The starting design is a 92-residue minibinder with four helices, and it has no reliably defined position on its target, the HTH-type transcriptional regulator SarZ. All structures and outcomes here are predicted rather than measured, and real binding may differ.

Target sequence: MKNSKKYDSLKLSNQVCFPLYACSKEIVSQYTPYLKKLGLTYTQYIVMMVMWEDVSVSSRDLAAKVHLDYGTLTPVLKKLESIGYITRKRDPEDERLLILELTDKGEAIKDEALKIPPCIASCVGLNEEEFKMLYILTYKALNNMEGRKQ

Starting binder sequence: SEDSLFGMSPAELEEALLGMFRYHFRTRRRLKRLMERFGATPENFDRFFRALWRKMAPALRRMLRRGRNLSEMIDALEDILRDFRRRGGYRQ

Structure prediction before any mutation:
């Protein structure tokens, strides 16, 4: 019995971080039927949410906001440009960076996207207090992990 | 029970909110600009927030209870920051 408890921390059901992983995957999958109607993947959608708010943003700032490295972000931006939702231009002051701007077409689909957040919230099924607690704790954890560097 | 919110003691809530607001201060233009108007900087952020919490914890708790999302909390925060400034604000 004592030796079997030695490895309790290696049991999946005792891993406090596993439900965060599993919940994240399931939430993203719940977006699929709604985003298909807009022609967007989940990653393209979170980029558009930044663009709807900021209208104009550098590629560096965008990458930080959506937690993607530049290599991952580039094909996402190329796709959004190709369907006409954003434009991409070199920053005249730093040619390594792009300035991303929302187009009229990209702005116009914002109304179609309004339905998505309430539907996803309904699928998750937490009450308002539970959502706030989860929101506060997950951003605290995210901030702590980003603040730690060797 | 009245000292807790979301199952957290006041001290636990302070730490959680500090982390959350520090993250958004770095990444959300609206929050950053608002808090900078009242003296927050990247360098003083932790000290600023702890001073804000010390003077304004009841108002910050009401903001958390009533705000349905971050946008509504930021809407309420401007009045809280004005009241904080009237009470001496952040000094140092």
């Amino acid at each position: 019995m004592k030796n079997s408890k030695k490895y309790d921390s290696l049991k999946l059901s005792n891993q406090v971080c596993f439900p965060l992983y599993a919940c994240s995957k399931e939430i993203v999958s719940q977006y699929t039927p709604y985003l298909k109607k807009l022609g967007l993947t989940y990653t393209q959608y979170i980029v558009m949410m930044v663009m709807w708010e900021d209208v104009s943003v550098s590629s560096r700032d965008l990458a930080a906001k959506v937690h993607l490295d530049y290599g991952t972000l580039t094909p996402v931006l190329k796709k959004l440009e190709s369907i006409g939702y954003i434009t991409r231009k070199r920053d005249p002051e730093d040619e390594r960076l792009l300035i991303l701007e929302l187009t009229d077409k990209g702005e116009a689909i914002k109304d179609e996207a309004l339905k998505i957040p309430p539907c996803i919230a309904s699928c998750v099924g937490l009450n308002e207090e539970e959502f706030k607690m989860l929101y506060i704790l997950t951003y605290k954890a995210l901030n702590n992990m980003e603040g730690r560097k060797q | 029970s009245e000292d807790s919110l979301f199952g957290m003691s006041p001290a636990e809530l302070e730490e959680a909110l500090l982390g959350m607001f520090r993250y958004h201060f770095r990444t959300r233009r609206r929050l950053k600009r608002l808090m900078e108007r009242f003296g927050a900087t990247p360098e003083n952020f932790d000290r600023f927030f702890r001073a804000l919490w010390r003077k304004m914890a009841p108002a910050l708790r009401r903001m958390l209870r009533r705000g349905r999302n971050l946008s509504e909390m930021i809407d309420a925060l401007e009045d809280i920051l004005r009241d904080f400034r009237r009470r001496g604000g952040y000094r140092q």

Each round makes substitutions in the incumbent, the best binder so far.

## Round 1: P58A

P58A, in helix 3, is predicted to be deleterious. Alanine usually suits a helix better than proline, but neither version docks convincingly, so no contacts explain the loss.

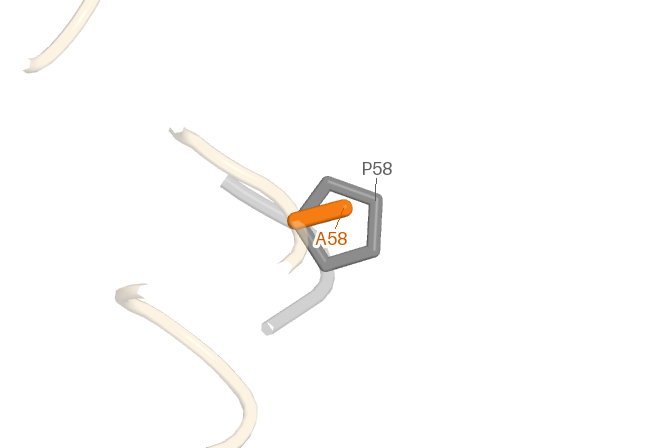
P58A, with the old side chain gray and the new one orange; target residues, blue in close-ups, are too distant to appear here. Only one of the repeated predictions is pictured each time, with dashes for its possible hydrogen bonds; the text follows the consensus of the predictions, so the two can differ.

## Round 2: F6I/R22A/R29E/L64R

Predicted binding is reduced by F6I/R22A/R29E/L64R. The set places a branched side chain in a loop and alters charges on helices 1, 2 and 3. The binder still finds no clear position, leaving the cause unresolved.

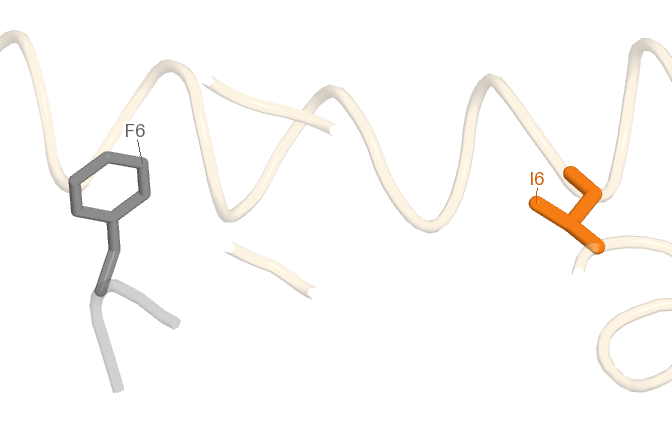
F6I, with the old binder laid onto the new pose and no target residue near enough to draw.

## Round 3: F6L

F6L is predicted to be neutral and is not kept. The binder does now take up a defined position, with Leu6 in the loop resting against target Glu129 and Lys132. Leucine can pack along the hydrocarbon portions of these charged side chains, though that alone brings no computed gain.

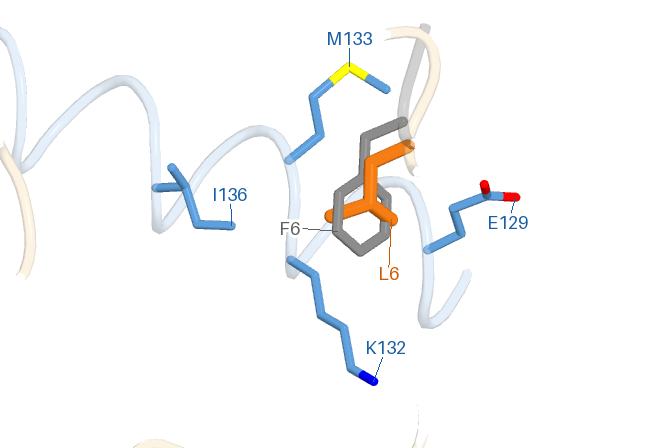
F6L beside target Glu129, Lys132, Met133 and Ile136.

## Round 4: F6V/R26Y/R29M/R66L

The F6V/R26Y/R29M/R66L variant is expected to be a weaker binder than the starting design. It shortens the loop side chain and trades three helical arginines for more hydrophobic residues. The added nonpolar surface yields no dependable interface to interpret.

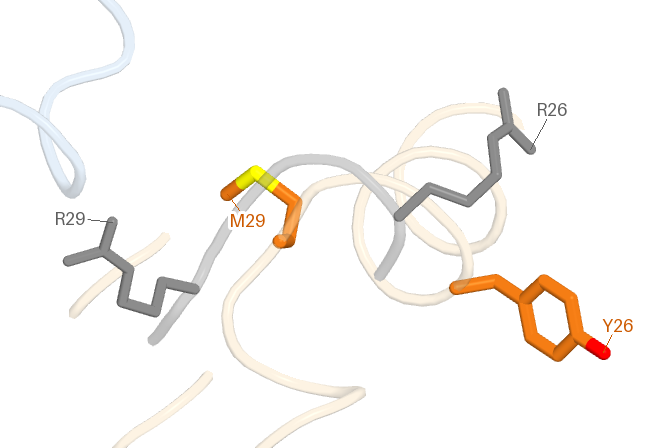
R29M and R26Y, with the old binder laid onto the new pose and no target residue within drawing range.

## Round 5: F6L/R29T

F6L/R29T is predicted to improve binding and becomes the incumbent. Where the starting design has no settled contacts, Leu6 lies against target Glu129, Lys132 and Met133, and Thr29 in helix 2 grazes target Lys65.

Because F6L alone is neutral, R29T appears to supply the gain, at least alongside Leu6. Replacing a long cationic side chain with a small neutral one may relieve repulsion or crowding near Lys65.

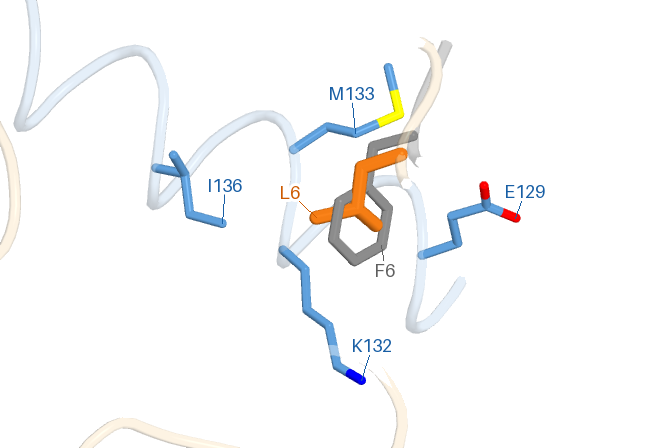
F6L with target Glu129, Lys132, Met133 and Ile136.

## Round 6: A16V/R22N/R26T/L64D

A16V/R22N/R26T/L64D is computed to be strongly unfavorable. In the incumbent, Ala16 skims target Ile136 and Lys140, Arg22 packs against target Asn143, and Arg26 hydrogen-bonds to that same asparagine. Leu64 has a backbone hydrogen bond to target Lys132.

The variant cannot be placed reliably. Threonine may be too short to reach Asn143, and aspartate is a poor stand-in for leucine, but the four effects cannot be separated.

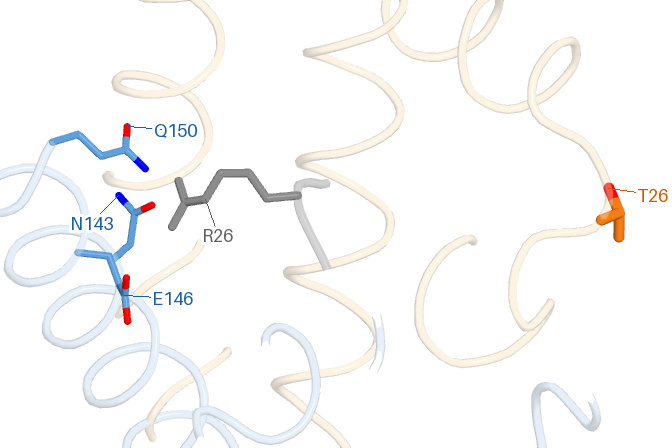
R26T near target Asn143, Glu146 and Gln150, with the variant laid onto the incumbent's pose.

## Round 7: M20I/R26T

M20I/R26T, both in helix 1, is predicted to impair binding. Met20 originally lies across target Tyr135, Ile136 and Tyr139, and the variant's placement is uncertain. Flexible methionine probably fits this hydrophobic patch better than β-branched isoleucine, although losing the Arg26 hydrogen bond to target Asn143 could equally be responsible.

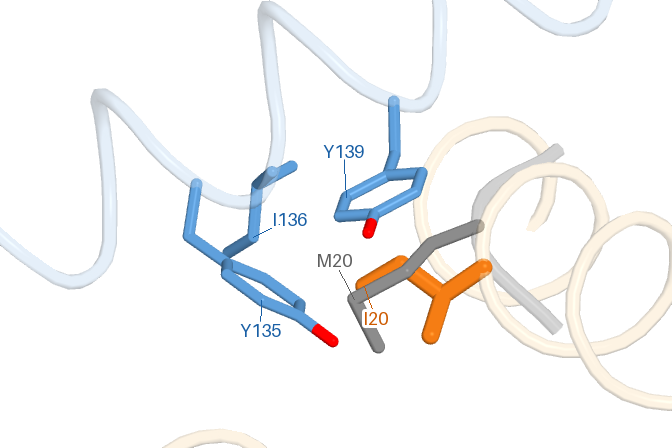
M20I with target Tyr135, Ile136 and Tyr139.

## Round 8: A16L/L17F/R26L/R66V

With A16L/L17F/R26L/R66V, predicted binding is greatly reduced. The incumbent's Ala16 and Leu17 lightly contact target Ile136, Arg26 bonds to target Asn143, and Arg66 brushes target Lys132. No defined interface survives. Extra bulk on helix 1 may crowd Ile136, and a leucine side chain at 26 cannot hydrogen-bond, but neither cause is isolated.

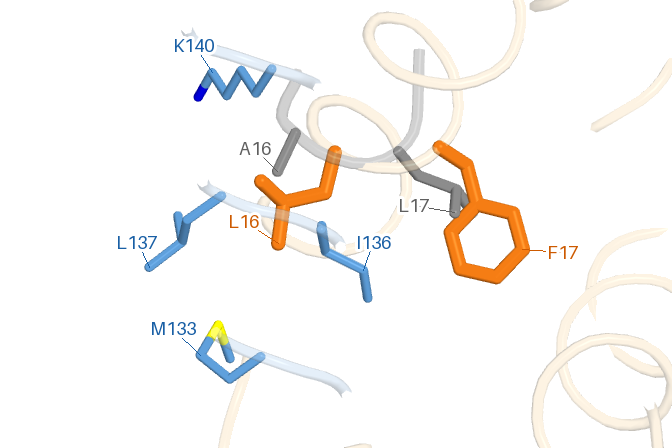
A16L and L17F with target Met133, Ile136, Leu137 and Lys140.

## Round 9: M20R/H24I

M20R/H24I is predicted to be highly deleterious. In the incumbent, Met20 covers the hydrophobic patch, while His24, one turn along, hydrogen-bonds to target Tyr135 and packs against Tyr139. The variant no longer docks convincingly, plausibly because it brings a charge onto that patch while removing the histidine's hydrogen bond.

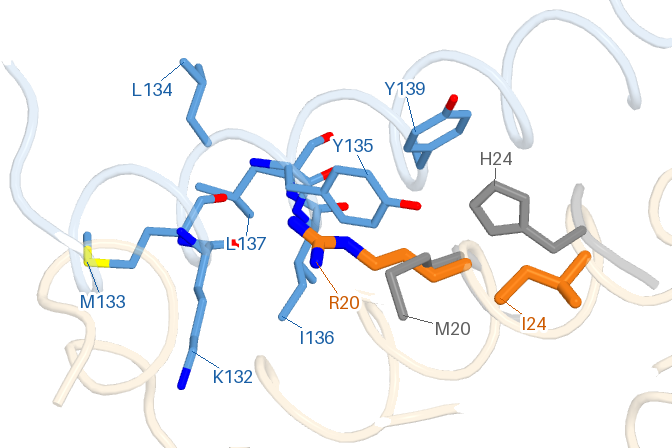
M20R and H24I near target Tyr135, Ile136 and Tyr139, with the variant laid onto the incumbent's pose.

## Round 10: E15Y/R22D/T29D/L64W

E15Y/R22D/T29D/L64W is expected to give a much weaker binder. The original residues contact target Lys140, Asn143, Lys65 and Lys132, respectively, with Glu15 and Thr29 doing so only faintly. The variant has no clear position. Aspartates may destabilize the helices and tryptophan may be too large at 64, though neither is tested alone.

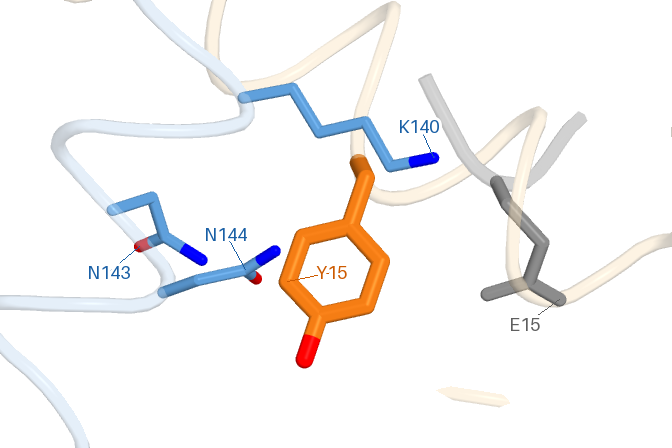
E15Y near target Lys140, Asn143 and Asn144, with the variant laid onto the incumbent's pose.

## Round 11: R28N

R28N, in the loop between helices 1 and 2, is predicted to be beneficial and is carried forward. Both side chains make only glancing contact with target Lys65. The gains appear elsewhere: Thr27 forms a backbone hydrogen bond to Lys65, and Leu64 packs against target Ile136. As at position 29, removing a positive charge may let this segment settle closer to the lysine.

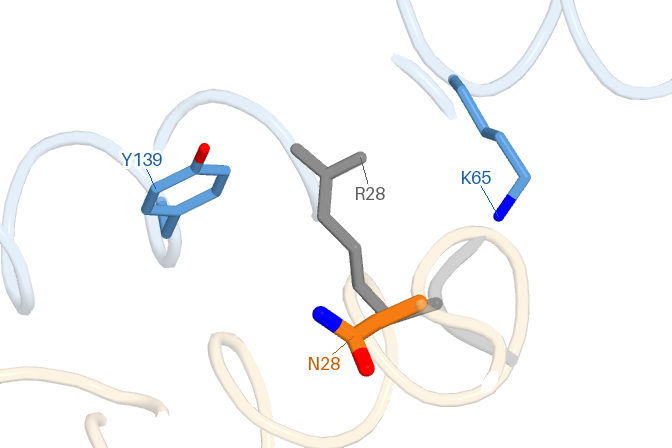
R28N with target Lys65 and Tyr139.

## Round 12: M73L

Predicted binding is essentially unchanged by M73L, so the incumbent stays. Met73 in helix 4 rests against target Lys132, whereas the shorter leucine makes no consistent target contact. This interaction therefore seems to contribute little.

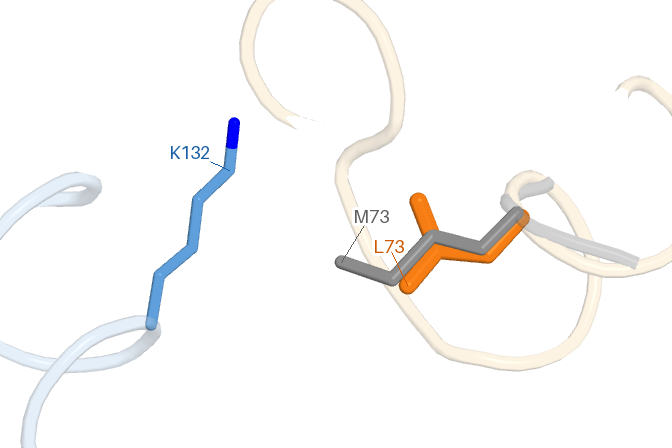
M73L beside target Lys132.

## Round 13: L6M/Y23L/L64K/R68K

L6M/Y23L/L64K/R68K is predicted to impair binding severely. In the incumbent, Tyr23 spans target Tyr139, Leu142 and Asn143, and Leu64 engages target Lys132 and Ile136. Leu6 lies on target Glu129 and Lys132, while Arg68 just reaches target Glu128.

The variant loses its defined placement. Removing the aromatic ring and setting a lysine beside Lys132 are both plausible contributors.

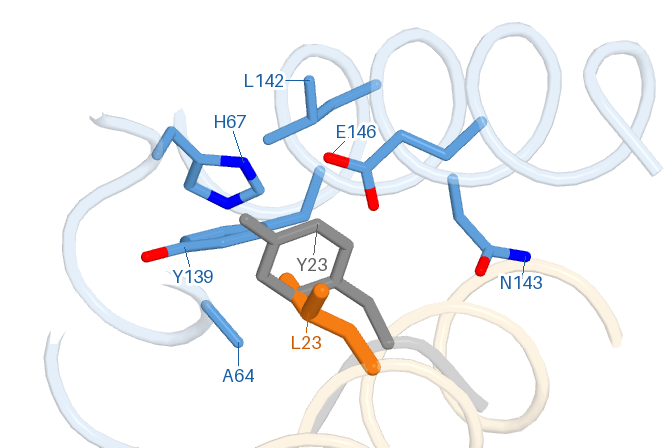
Y23L among target Ala64, His67, Tyr139, Leu142, Asn143 and Glu146.

## Round 14: Y23R/L70F

Y23R/L70F is computed to be very unfavorable. Arg23 retains packing with target Tyr139 and Leu142 and adds a salt bridge to Glu146, but loses the tyrosine's contact with Asn143. In helix 4, Phe70 packs against target Tyr135, which Leu70 only grazes. The salt bridge may be poor compensation for a broad aromatic ring, although this pair alone cannot assign the loss.

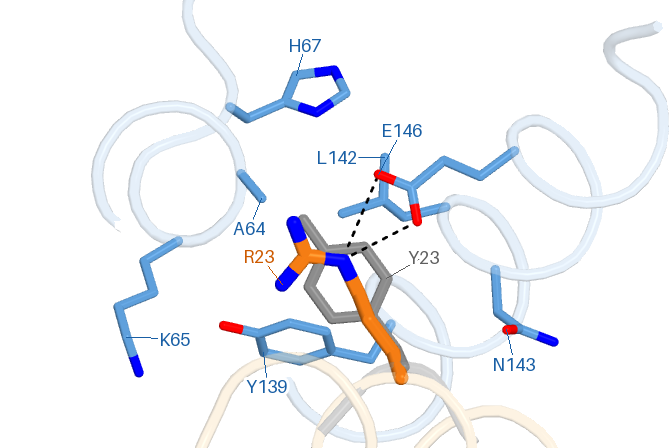
Y23R with target residues including Tyr139, Leu142, Asn143 and Glu146.

## Round 15: L17F

The L17F variant is expected to be a weaker binder. Leu17 in helix 1 packs against target Ile136 in the incumbent, while phenylalanine holds no steady target contact despite its size. The rigid ring probably fits this space less well than leucine.

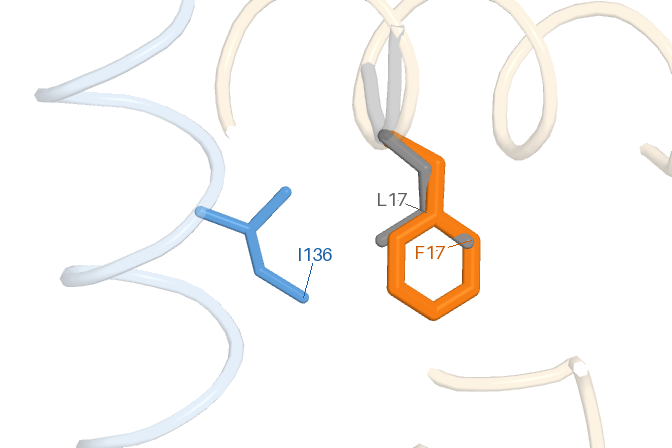
L17F beside target Ile136.

## Round 16: A16I/Y23S/R26Q/M73Y

Predicted binding is sharply reduced by A16I/Y23S/R26Q/M73Y. Serine removes the ring that lies on target Tyr139, Leu142 and Asn143, and glutamine cannot reproduce the salt bridge Arg26 now makes with target Glu146. Positions 16 and 73 gain bulk near target Ile136 and Lys132, respectively. Any of these could explain why the variant lacks a reliable position.

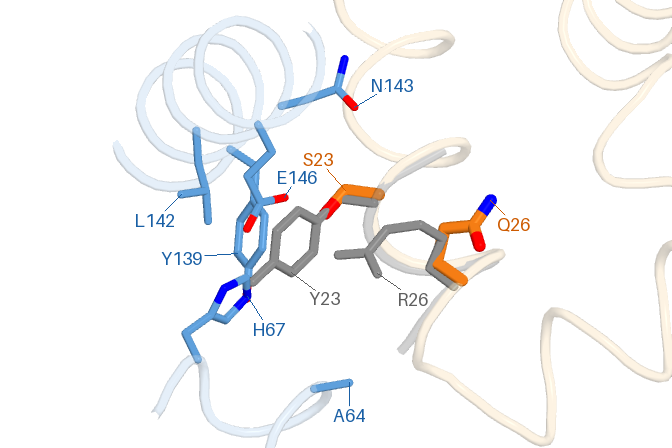
Y23S and R26Q with target residues including Tyr139, Leu142, Asn143 and Glu146.

## Round 17: R22T/L70F/A76L/R82E

R22T/L70F/A76L/R82E is predicted to improve binding greatly and becomes the incumbent. Thr22 preserves the packing against target Asn143 with a smaller, uncharged side chain, and Phe70 turns a marginal contact with target Tyr135 into packing between aromatic residues. Positions 76 and 82 in helix 4 have no consistent target contact before or after, so any effect there is probably indirect.

The gain comes despite losing the Arg26 salt bridge to target Glu146 and the Leu64 packing against target Ile136, and no single substitution can be credited. Since Phe70 is accommodated here, Y23R is the likelier cause of the loss in round 14.

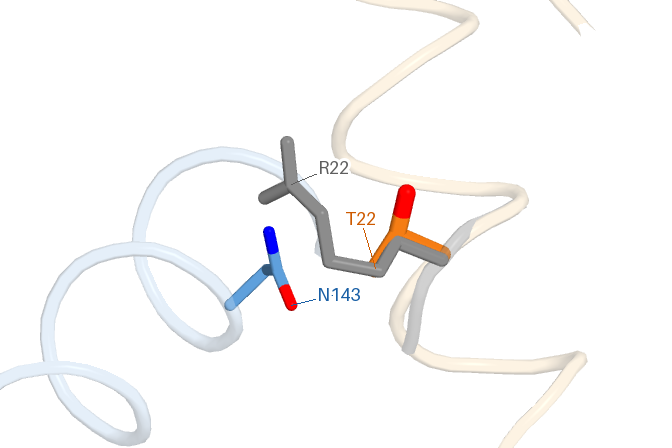
R22T beside target Asn143.

## The final design and what SarZ favors

The best design overall is that of round 17, which carries F6L/R22T/R28N/R29T/L70F/A76L/R82E. Its interface is modelled with confidence, and it is expected to be a far stronger binder than the starting design.

Final binder sequence: SEDSLLGMSPAELEEALLGMFTYHFRTNTRLKRLMERFGATPENFDRFFRALWRKMAPALRRMLRRGRNFSEMIDLLEDILEDFRRRGGYRQ

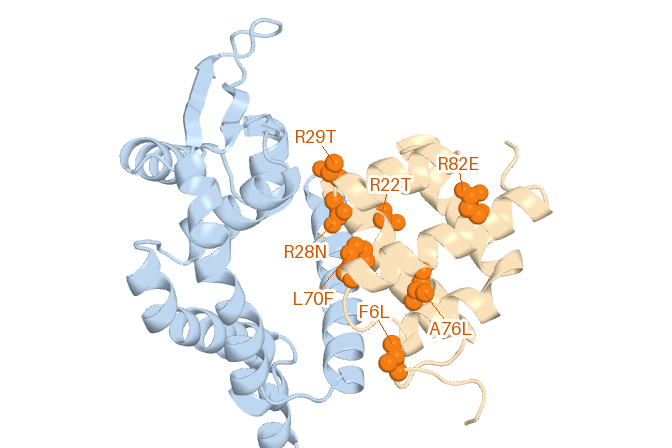
The whole final complex, with the target pale blue, the binder pale orange and side chains that differ from the start as orange spheres.

The predictions favor a binder that lays helix 1 along the target helix bearing Tyr135, Ile136, Tyr139 and Asn143. That face uses aliphatic Leu17 on Ile136, flexible Met20 across the hydrophobic patch, aromatic Tyr23 over the stretch from Tyr139 to Glu146, and His24 hydrogen-bonded to Tyr135. Small Thr22 and long, hydrogen-bonding Arg26 meet Asn143. Of these positions, only 17 is tested alone.

On one flank, the predictions favor small, neutral polar residues at 28 and 29, where Thr29 hydrogen-bonds to target Asp54 and Lys65 and neighboring Thr27 makes a backbone hydrogen bond to Lys65. On the other, Leu6 covers target Glu129, Lys132 and Met133, binder residues 64, 65 and 67 hold Lys132 through backbone hydrogen bonds, and Phe70 lies against target Tyr135. Position 73 accepts methionine or leucine.

The computed outcomes argue against arginine at 28 or 29 and phenylalanine at 17. Less directly, because the evidence comes from combined substitutions, they also argue against extra bulk at 16, charge or branching at 20, loss of the ring at 23, and replacement of His24, Arg26 or Leu64.